# Designing a minibinder against an Amycolatopsis CdiI domain

How does a small helical protein grip a surface that mixes acidic side chains, exposed backbone and scattered hydrophobic groups? Carboxylates and peptide groups need partners to replace the water they lose, while nonpolar patches need a close fit. That is the problem posed by this site on a CdiI immunity protein domain-containing protein from Amycolatopsis, of which the sequence here may be one domain.

Target: MNEQLERWKLLRRLAADYLWRWDIYGVGEDRQFAPTEYDDWAEDLTKVLMREPTRETVRAVLARRIAEDGISGESLGSFDIDGLLAEIGSSKER

Starting binder, 88 residues: SARETVEEYIEAAMFGVDSPEYKDFMREYGLKSQEELGLFFRSLVSQFSIETLEAVLERVEEERPKLSKGDYKRMVRLTEAQLLRKLQ

Here is the predicted structure of the unmutated complex.
């Protein structure tokens, strides 16, 4: 129970970090005034990361969020999926 | 002007991201991504007085049923951020 909660917290922080680096909405330096902008995205992404994520499952959840928001899908190509998955693999070795 | 450009964005956004109107707006201002659009919108609203920022929010809420969730969120969140900066 505590192990799963700690894993969830770690993955949640990683998800938020990668979403903010991507910053599909261009919040930029205004993050301090919109700190929850990607919270719902991070929630959905973390659920995927908890369940043996693949490039395809990460891409799929992001594509679903993009479609739900009615914005361009071309922005998906700039999300660093491979970096996220590599960092998750490294955290398991610890 | 910056205010006229914000009105142009709102009008274009009512047609949807795949519309010729939206694509024409993006091309006119050299915007290639949703992130660039956000940074551009912020650069416009950062110039506005509190009164103008409130007017932008009122207009965006008026047109809300015609706006995608993403464009609505961008317009509201970035405009509100500028209000908060001015009230600090």

All structures and outcomes here are computed predictions, untested by experiment. Every substitution is in the binder, and each mutant is built on and compared with the current lead, initially the starting design.

## Helices 5 and 3 along the acidic face

A81I enlarges a helix 5 alanine that rests against the target's D30 and F33. Where this substitution is made, predicted affinity drops steeply. The model finds no reliable placement for the binder, perhaps because a branched side chain cannot fit the space alanine occupies.

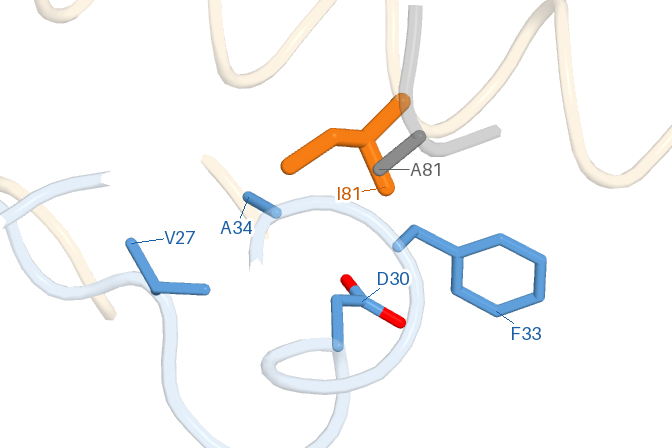
Binder A81I beside target V27, D30, F33 and A34, with the old side chain gray, the new one orange and target residues blue. The close-ups each come from a single predicted structure, whose polar contacts are dashed; the discussion ignores those that don't recur across predictions.

Q82N shortens the neighboring glutamine, which hydrogen bonds to target D30. If it were made, binding would probably be badly compromised. The docking becomes uncertain. Asparagine keeps the amide but may hold it out of reach of the carboxylate.

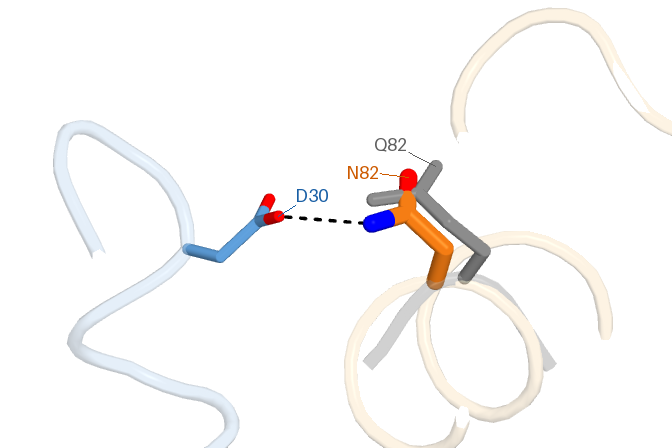
Binder Q82N with target D30.

Q34E and L78S come together. Binder Q34, in helix 3, lies against target I71, while L78 only grazes the target's Y25, G26, V27 and D30. Predicted binding is far worse than that of the current lead, with no dependable complex. A new charge beside isoleucine or the loss of leucine's bulk could be responsible.

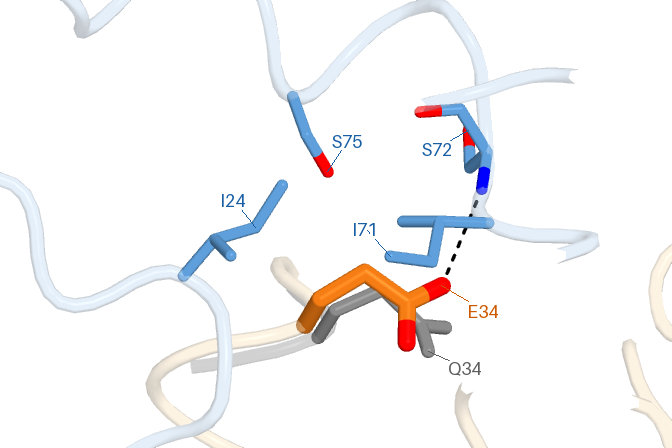
Binder Q34E with target I24, I71, S72 and S75.

L84I swaps a leucine lying on target F33 for its isomer. As a result, computed affinity decreases sharply. No trustworthy arrangement remains to inspect, though branching next to the backbone may suit this part of helix 5 poorly.

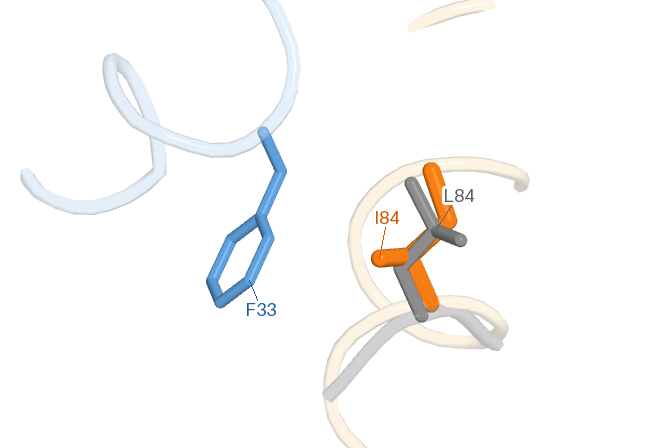
Binder L84I with target F33.

K69M and R85E replace basic residues at opposite ends of helix 5. K69 forms a salt bridge with target D69, close to the like-charged R65. R85 pairs with target D30, hydrogen bonds to the E29 backbone and leans on F33. I read the prediction as a large loss for binding. The binder has no settled position, plausibly because both salt bridges are forfeited, but the shares of blame are unknown.

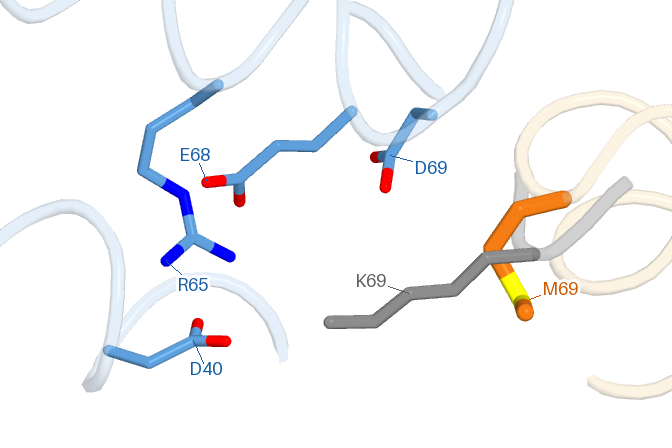
Binder K69M with target D40, R65, E68 and D69.

The next mutant combines E35F and R74L. Binder E35 sits near the target's acidic D23 and meets I24 through packing and a backbone hydrogen bond, while R74 lies on target Y25. With both substitutions, modelled affinity falls a long way. The complex is too uncertain to show whether phenylalanine's bulk or the missing arginine matters more.

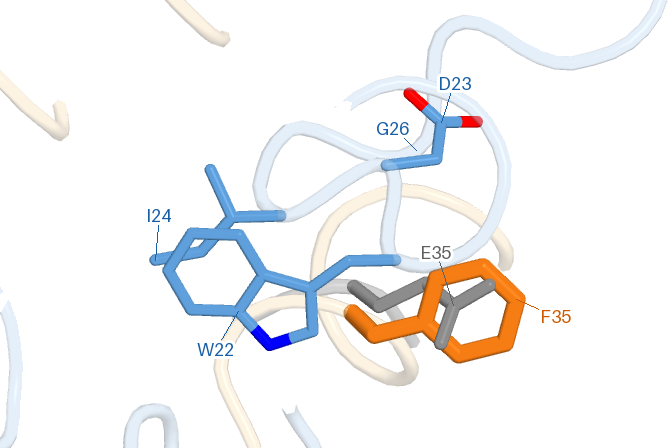
Binder E35F with target W22, D23, I24 and G26.

R42K alters a helix 3 arginine that lies against target D30 and forms a salt bridge with it. Binding would probably suffer severely, and the model cannot dock the mutant convincingly. Since the charge is retained, the reach or hydrogen-bonding geometry of the guanidinium group may be what counts.

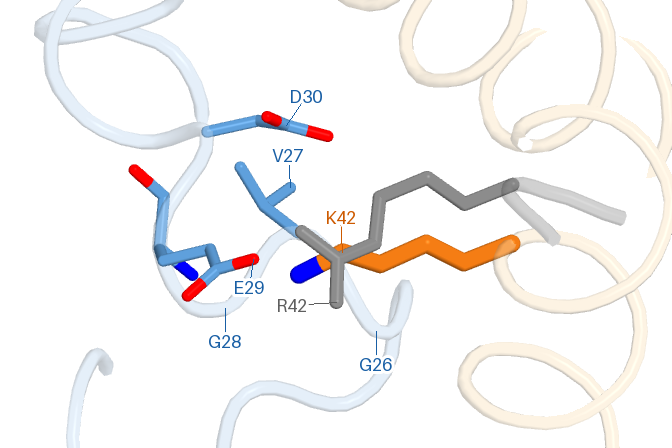
Binder R42K with target G26, V27, G28, E29 and D30.

## Around the target's I24, I71 and E37

V17H and Q34N change a loop valine touching target I71 and S72 and the glutamine touching I71. Predicted binding is far better than that of the current lead, and both substitutions are carried forward. H17 hydrogen bonds to the target's G70 backbone and packs along G70, I71 and S72. N34 nestles against target I24 and I71, with hydrogen bonds to the S72 backbone and to S75. Adding polar partners while keeping the packing probably explains the gain, though neither substitution can be credited alone.

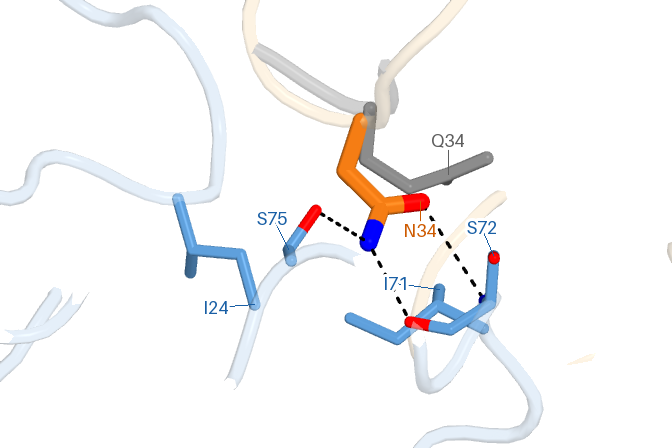
Binder Q34N with target I24, I71, S72 and S75.

R77Q neutralizes the helix 5 arginine that pairs with target E37. As a result, computed affinity decreases. Glutamine scarcely reaches E37, and binder Q88 loses its contact with target F33. The missing salt bridge is the likeliest cause.

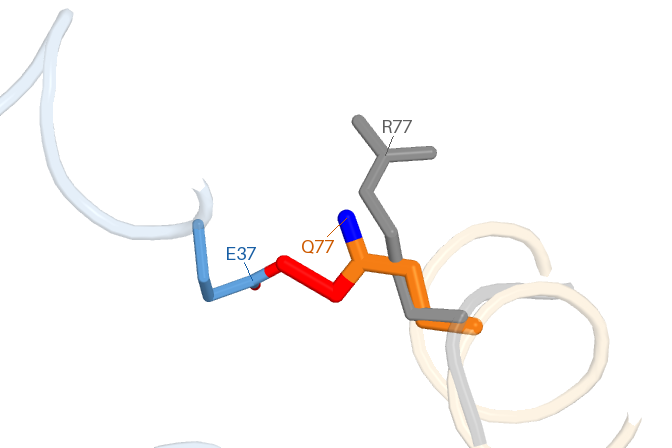
Binder R77Q with target E37.

G38N adds a side chain where helix 3 just brushes target Y25 and G26. As I see it, the prediction is a heavy loss for binding. No credible complex emerges, suggesting that glycine's sparse contacts conceal a tight space.

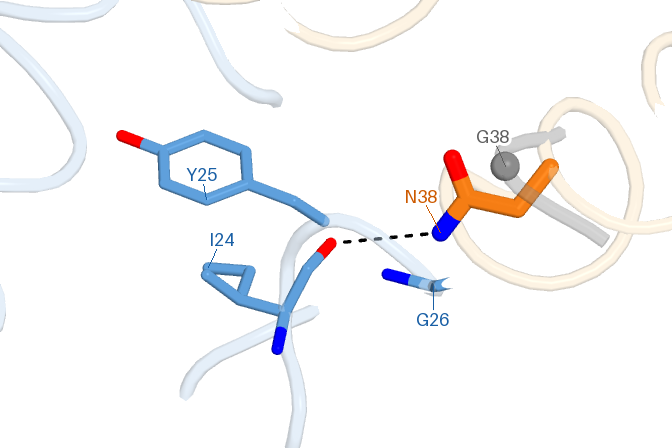
Binder G38N with target I24, Y25 and G26.

E35Q removes the negative charge near target D23, at a residue whose backbone hydrogen bonds to I24. Here predicted affinity climbs, and the mutant becomes the current lead. Q35 keeps that bond, packs against I24 and adds hydrogen bonds to the target's W22 backbone and S75. Binder N34 also gains a backbone hydrogen bond to S75. The amide probably both relieves repulsion and supplies a donor that glutamate lacks.

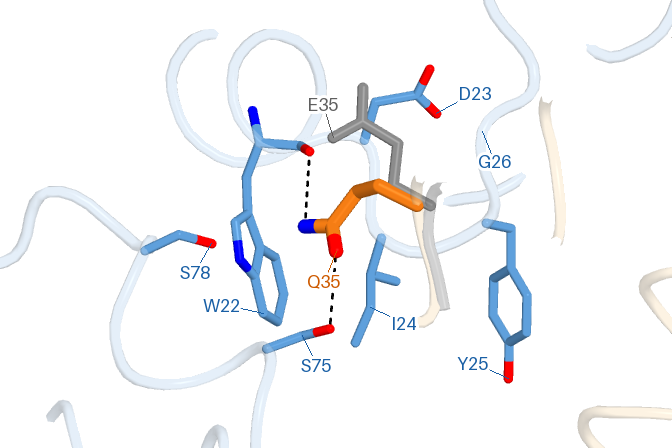
Binder E35Q with target W22, D23, I24, Y25, G26, S75 and S78.

L39Q puts a polar residue in place of a helix 3 leucine resting on target G26. Binding would probably be improved, so this substitution is also kept. Glutamine makes only glancing contact with G26, while binder L78 now packs against target V27. A small shift in seating may help, but the contacts do not clearly explain the gain.

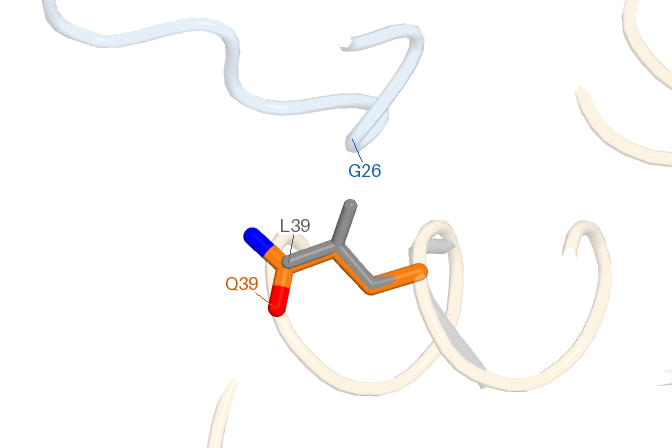
Binder L39Q with target G26.

G38E places an acid at the glycine skimming target Y25 and G26. Modelled binding is worse than that of the current lead. Glutamate packs against both residues, and new hydrogen bonds link binder H17 to the target's I71 backbone and Q35 to the D23 and I24 backbone. However, binder N34 loses its packing on I24 and I71 and its backbone bond to S75. Making room at position 38 seems to unseat a valuable neighbor.

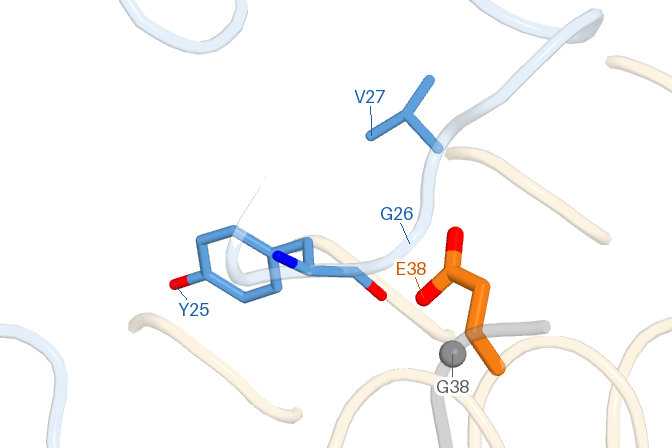
Binder G38E with target Y25, G26 and V27.

## The F33 patch and the loops at Y25 and G70

H17N and R85Y are made together. H17 hydrogen bonds to the target's G70 backbone and covers G70 through S72, while R85 engages E29, D30 and F33. As a result of the pair, predicted affinity decreases greatly. N17 keeps the hydrogen bond but packs only on I71, and Y85 retains only the F33 contact. Binder A81 gains packing on F33 as N34 loses it on target S75. Reduced loop coverage and the lost D30 salt bridge could both contribute.

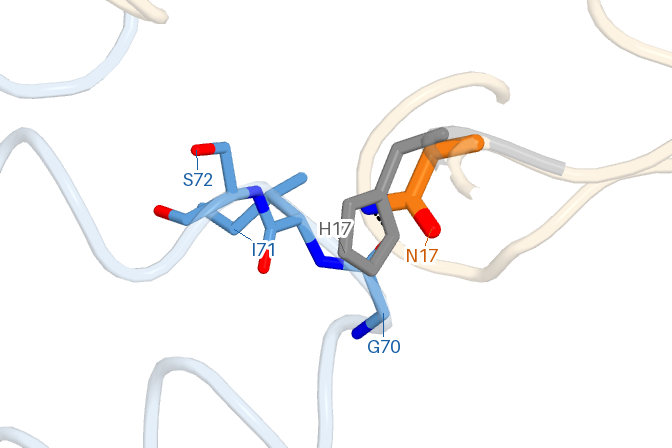
Binder H17N with target G70, I71 and S72.

L84F offers an aromatic ring in place of the leucine on target F33. I take this as a predicted non-event for binding, and the current lead stays. Phenylalanine still rests on F33, and binder A81 now does too, but the larger hydrophobic surface apparently adds little.

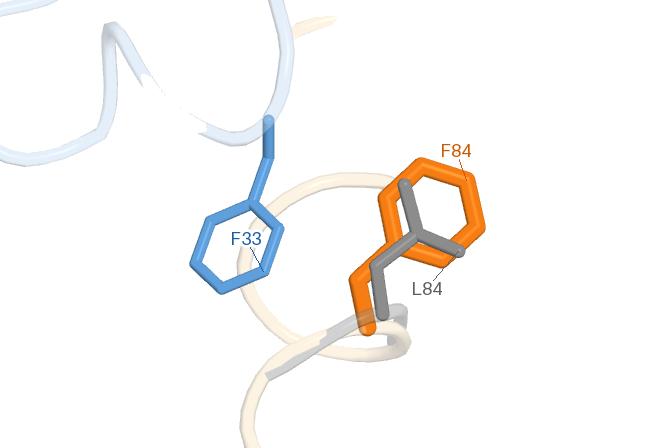
Binder L84F with target F33.

G70K replaces a helix 5 glycine whose backbone hydrogen bonds to that of target D69. Where it is made, computed affinity plunges, leaving no well-defined complex. Although a positive charge might seem to suit D69, the side chain probably obstructs the close approach of the backbones.

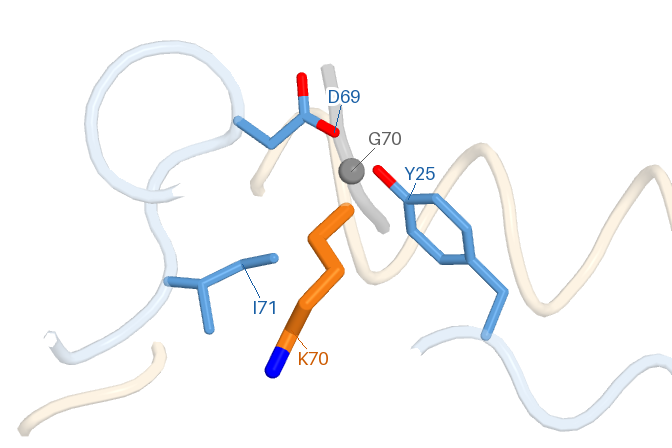
Binder G70K with target Y25, D69 and I71.

G38L tests a hydrophobic residue at the glycine beside target Y25 and G26. Binding would probably be severely compromised, and the binder's placement is again unresolved. Amide, acid and hydrocarbon all do worse than glycine here, which points to limited room, with the more flexible glutamate perhaps accommodated most easily.

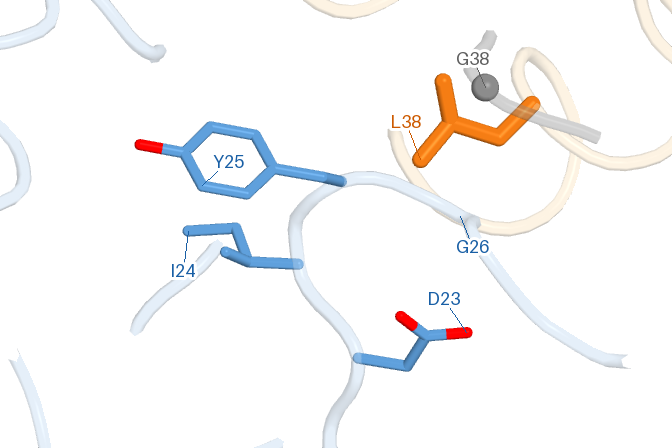
Binder G38L with target D23, I24, Y25 and G26.

Q39S and R74E alter the glutamine grazing target G26 and the arginine lying on Y25. Predicted binding is far below that of the current lead. Both new residues keep those contacts, and hydrogen bonds appear from binder N34, Q35 and R42 to the target's I24 backbone, S78 and G26 backbone, respectively. Yet H17 slips off target S72, and N34 loses its I24 packing and its bond to the S72 backbone. Charge reversal facing an acidic surface may drive this rearrangement, but Q39S cannot be excluded.

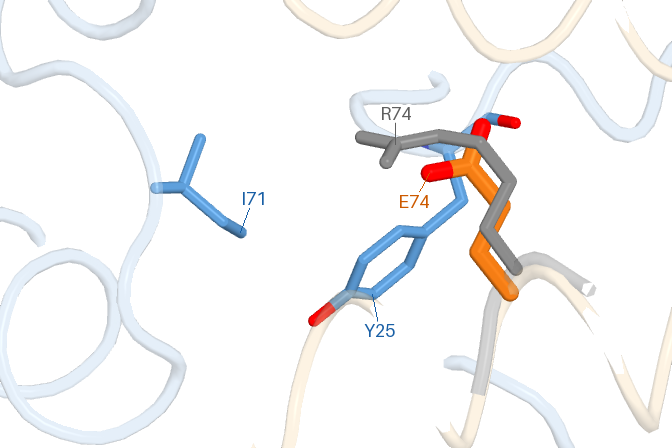
Binder R74E with target Y25 and I71.

L84E puts a charge in place of the leucine on target F33. Modelled affinity holds, and the substitution is not adopted. Glutamate still lies against F33 and binder A81 gains contact with it, while binder K73 loses a salt bridge to target E37. Position 84 thus tolerates quite different chemistry. The earlier isoleucine result may reflect its branching or a more fragile starting design.

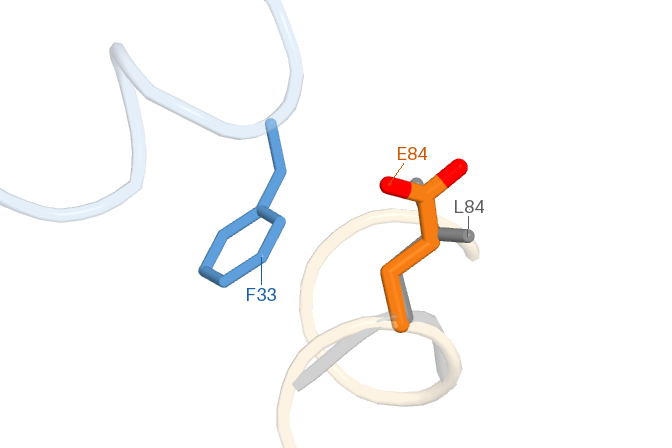
Binder L84E with target F33.

## What the site asks of a binder

The best design carries V17H, Q34N, E35Q and L39Q. It has a confidently modelled interface and is predicted to bind far better than the starting design.

Final binder: SARETVEEYIEAAMFGHDSPEYKDFMREYGLKSNQELGQFFRSLVSQFSIETLEAVLERVEEERPKLSKGDYKRMVRLTEAQLLRKLQ

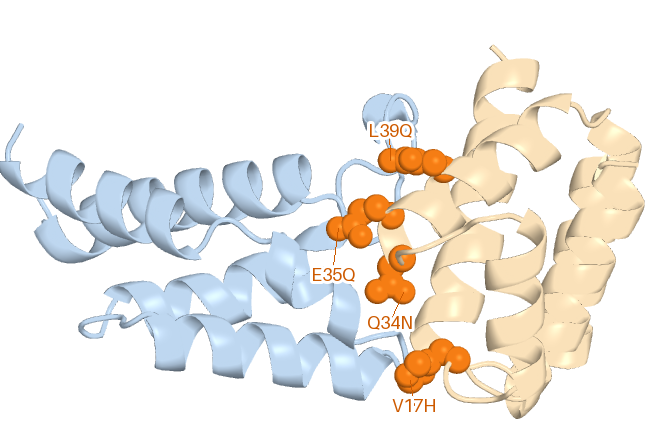
The final complex, with the target pale blue, the binder pale orange and side chains that differ from the start shown as orange spheres.

The predictions favor neutral hydrogen-bonding residues against the target's W22 to I24 and G70 to S75 stretches. Binder H17 and N34, supported as a pair, combine packing with polar bonds, and Q35 is preferred to an acid near target D23. Glutamine also beats leucine at binder position 39, for less obvious reasons.

Along the acidic face, they favor long basic or polar side chains. Binder R42, Q82 and R85 converge on target D30, R77 and K73 meet E37, and K69 and K73 meet D69. The evidence is most direct for R42, R77 and Q82, each changed alone. Binder R74 on target Y25 and L78 on V27 look worth keeping, though they were changed only in pairs.

Small residues are favored at binder G38, G70 and A81, where the chains appear to approach closely. Position 84, on target F33, accepts leucine, phenylalanine or glutamate, with isoleucine a risk. The predictions argue against filling the tight spaces, shortening the partners of target D30, removing the arginine at target E37, or accepting new contacts at the expense of those made by binder N34.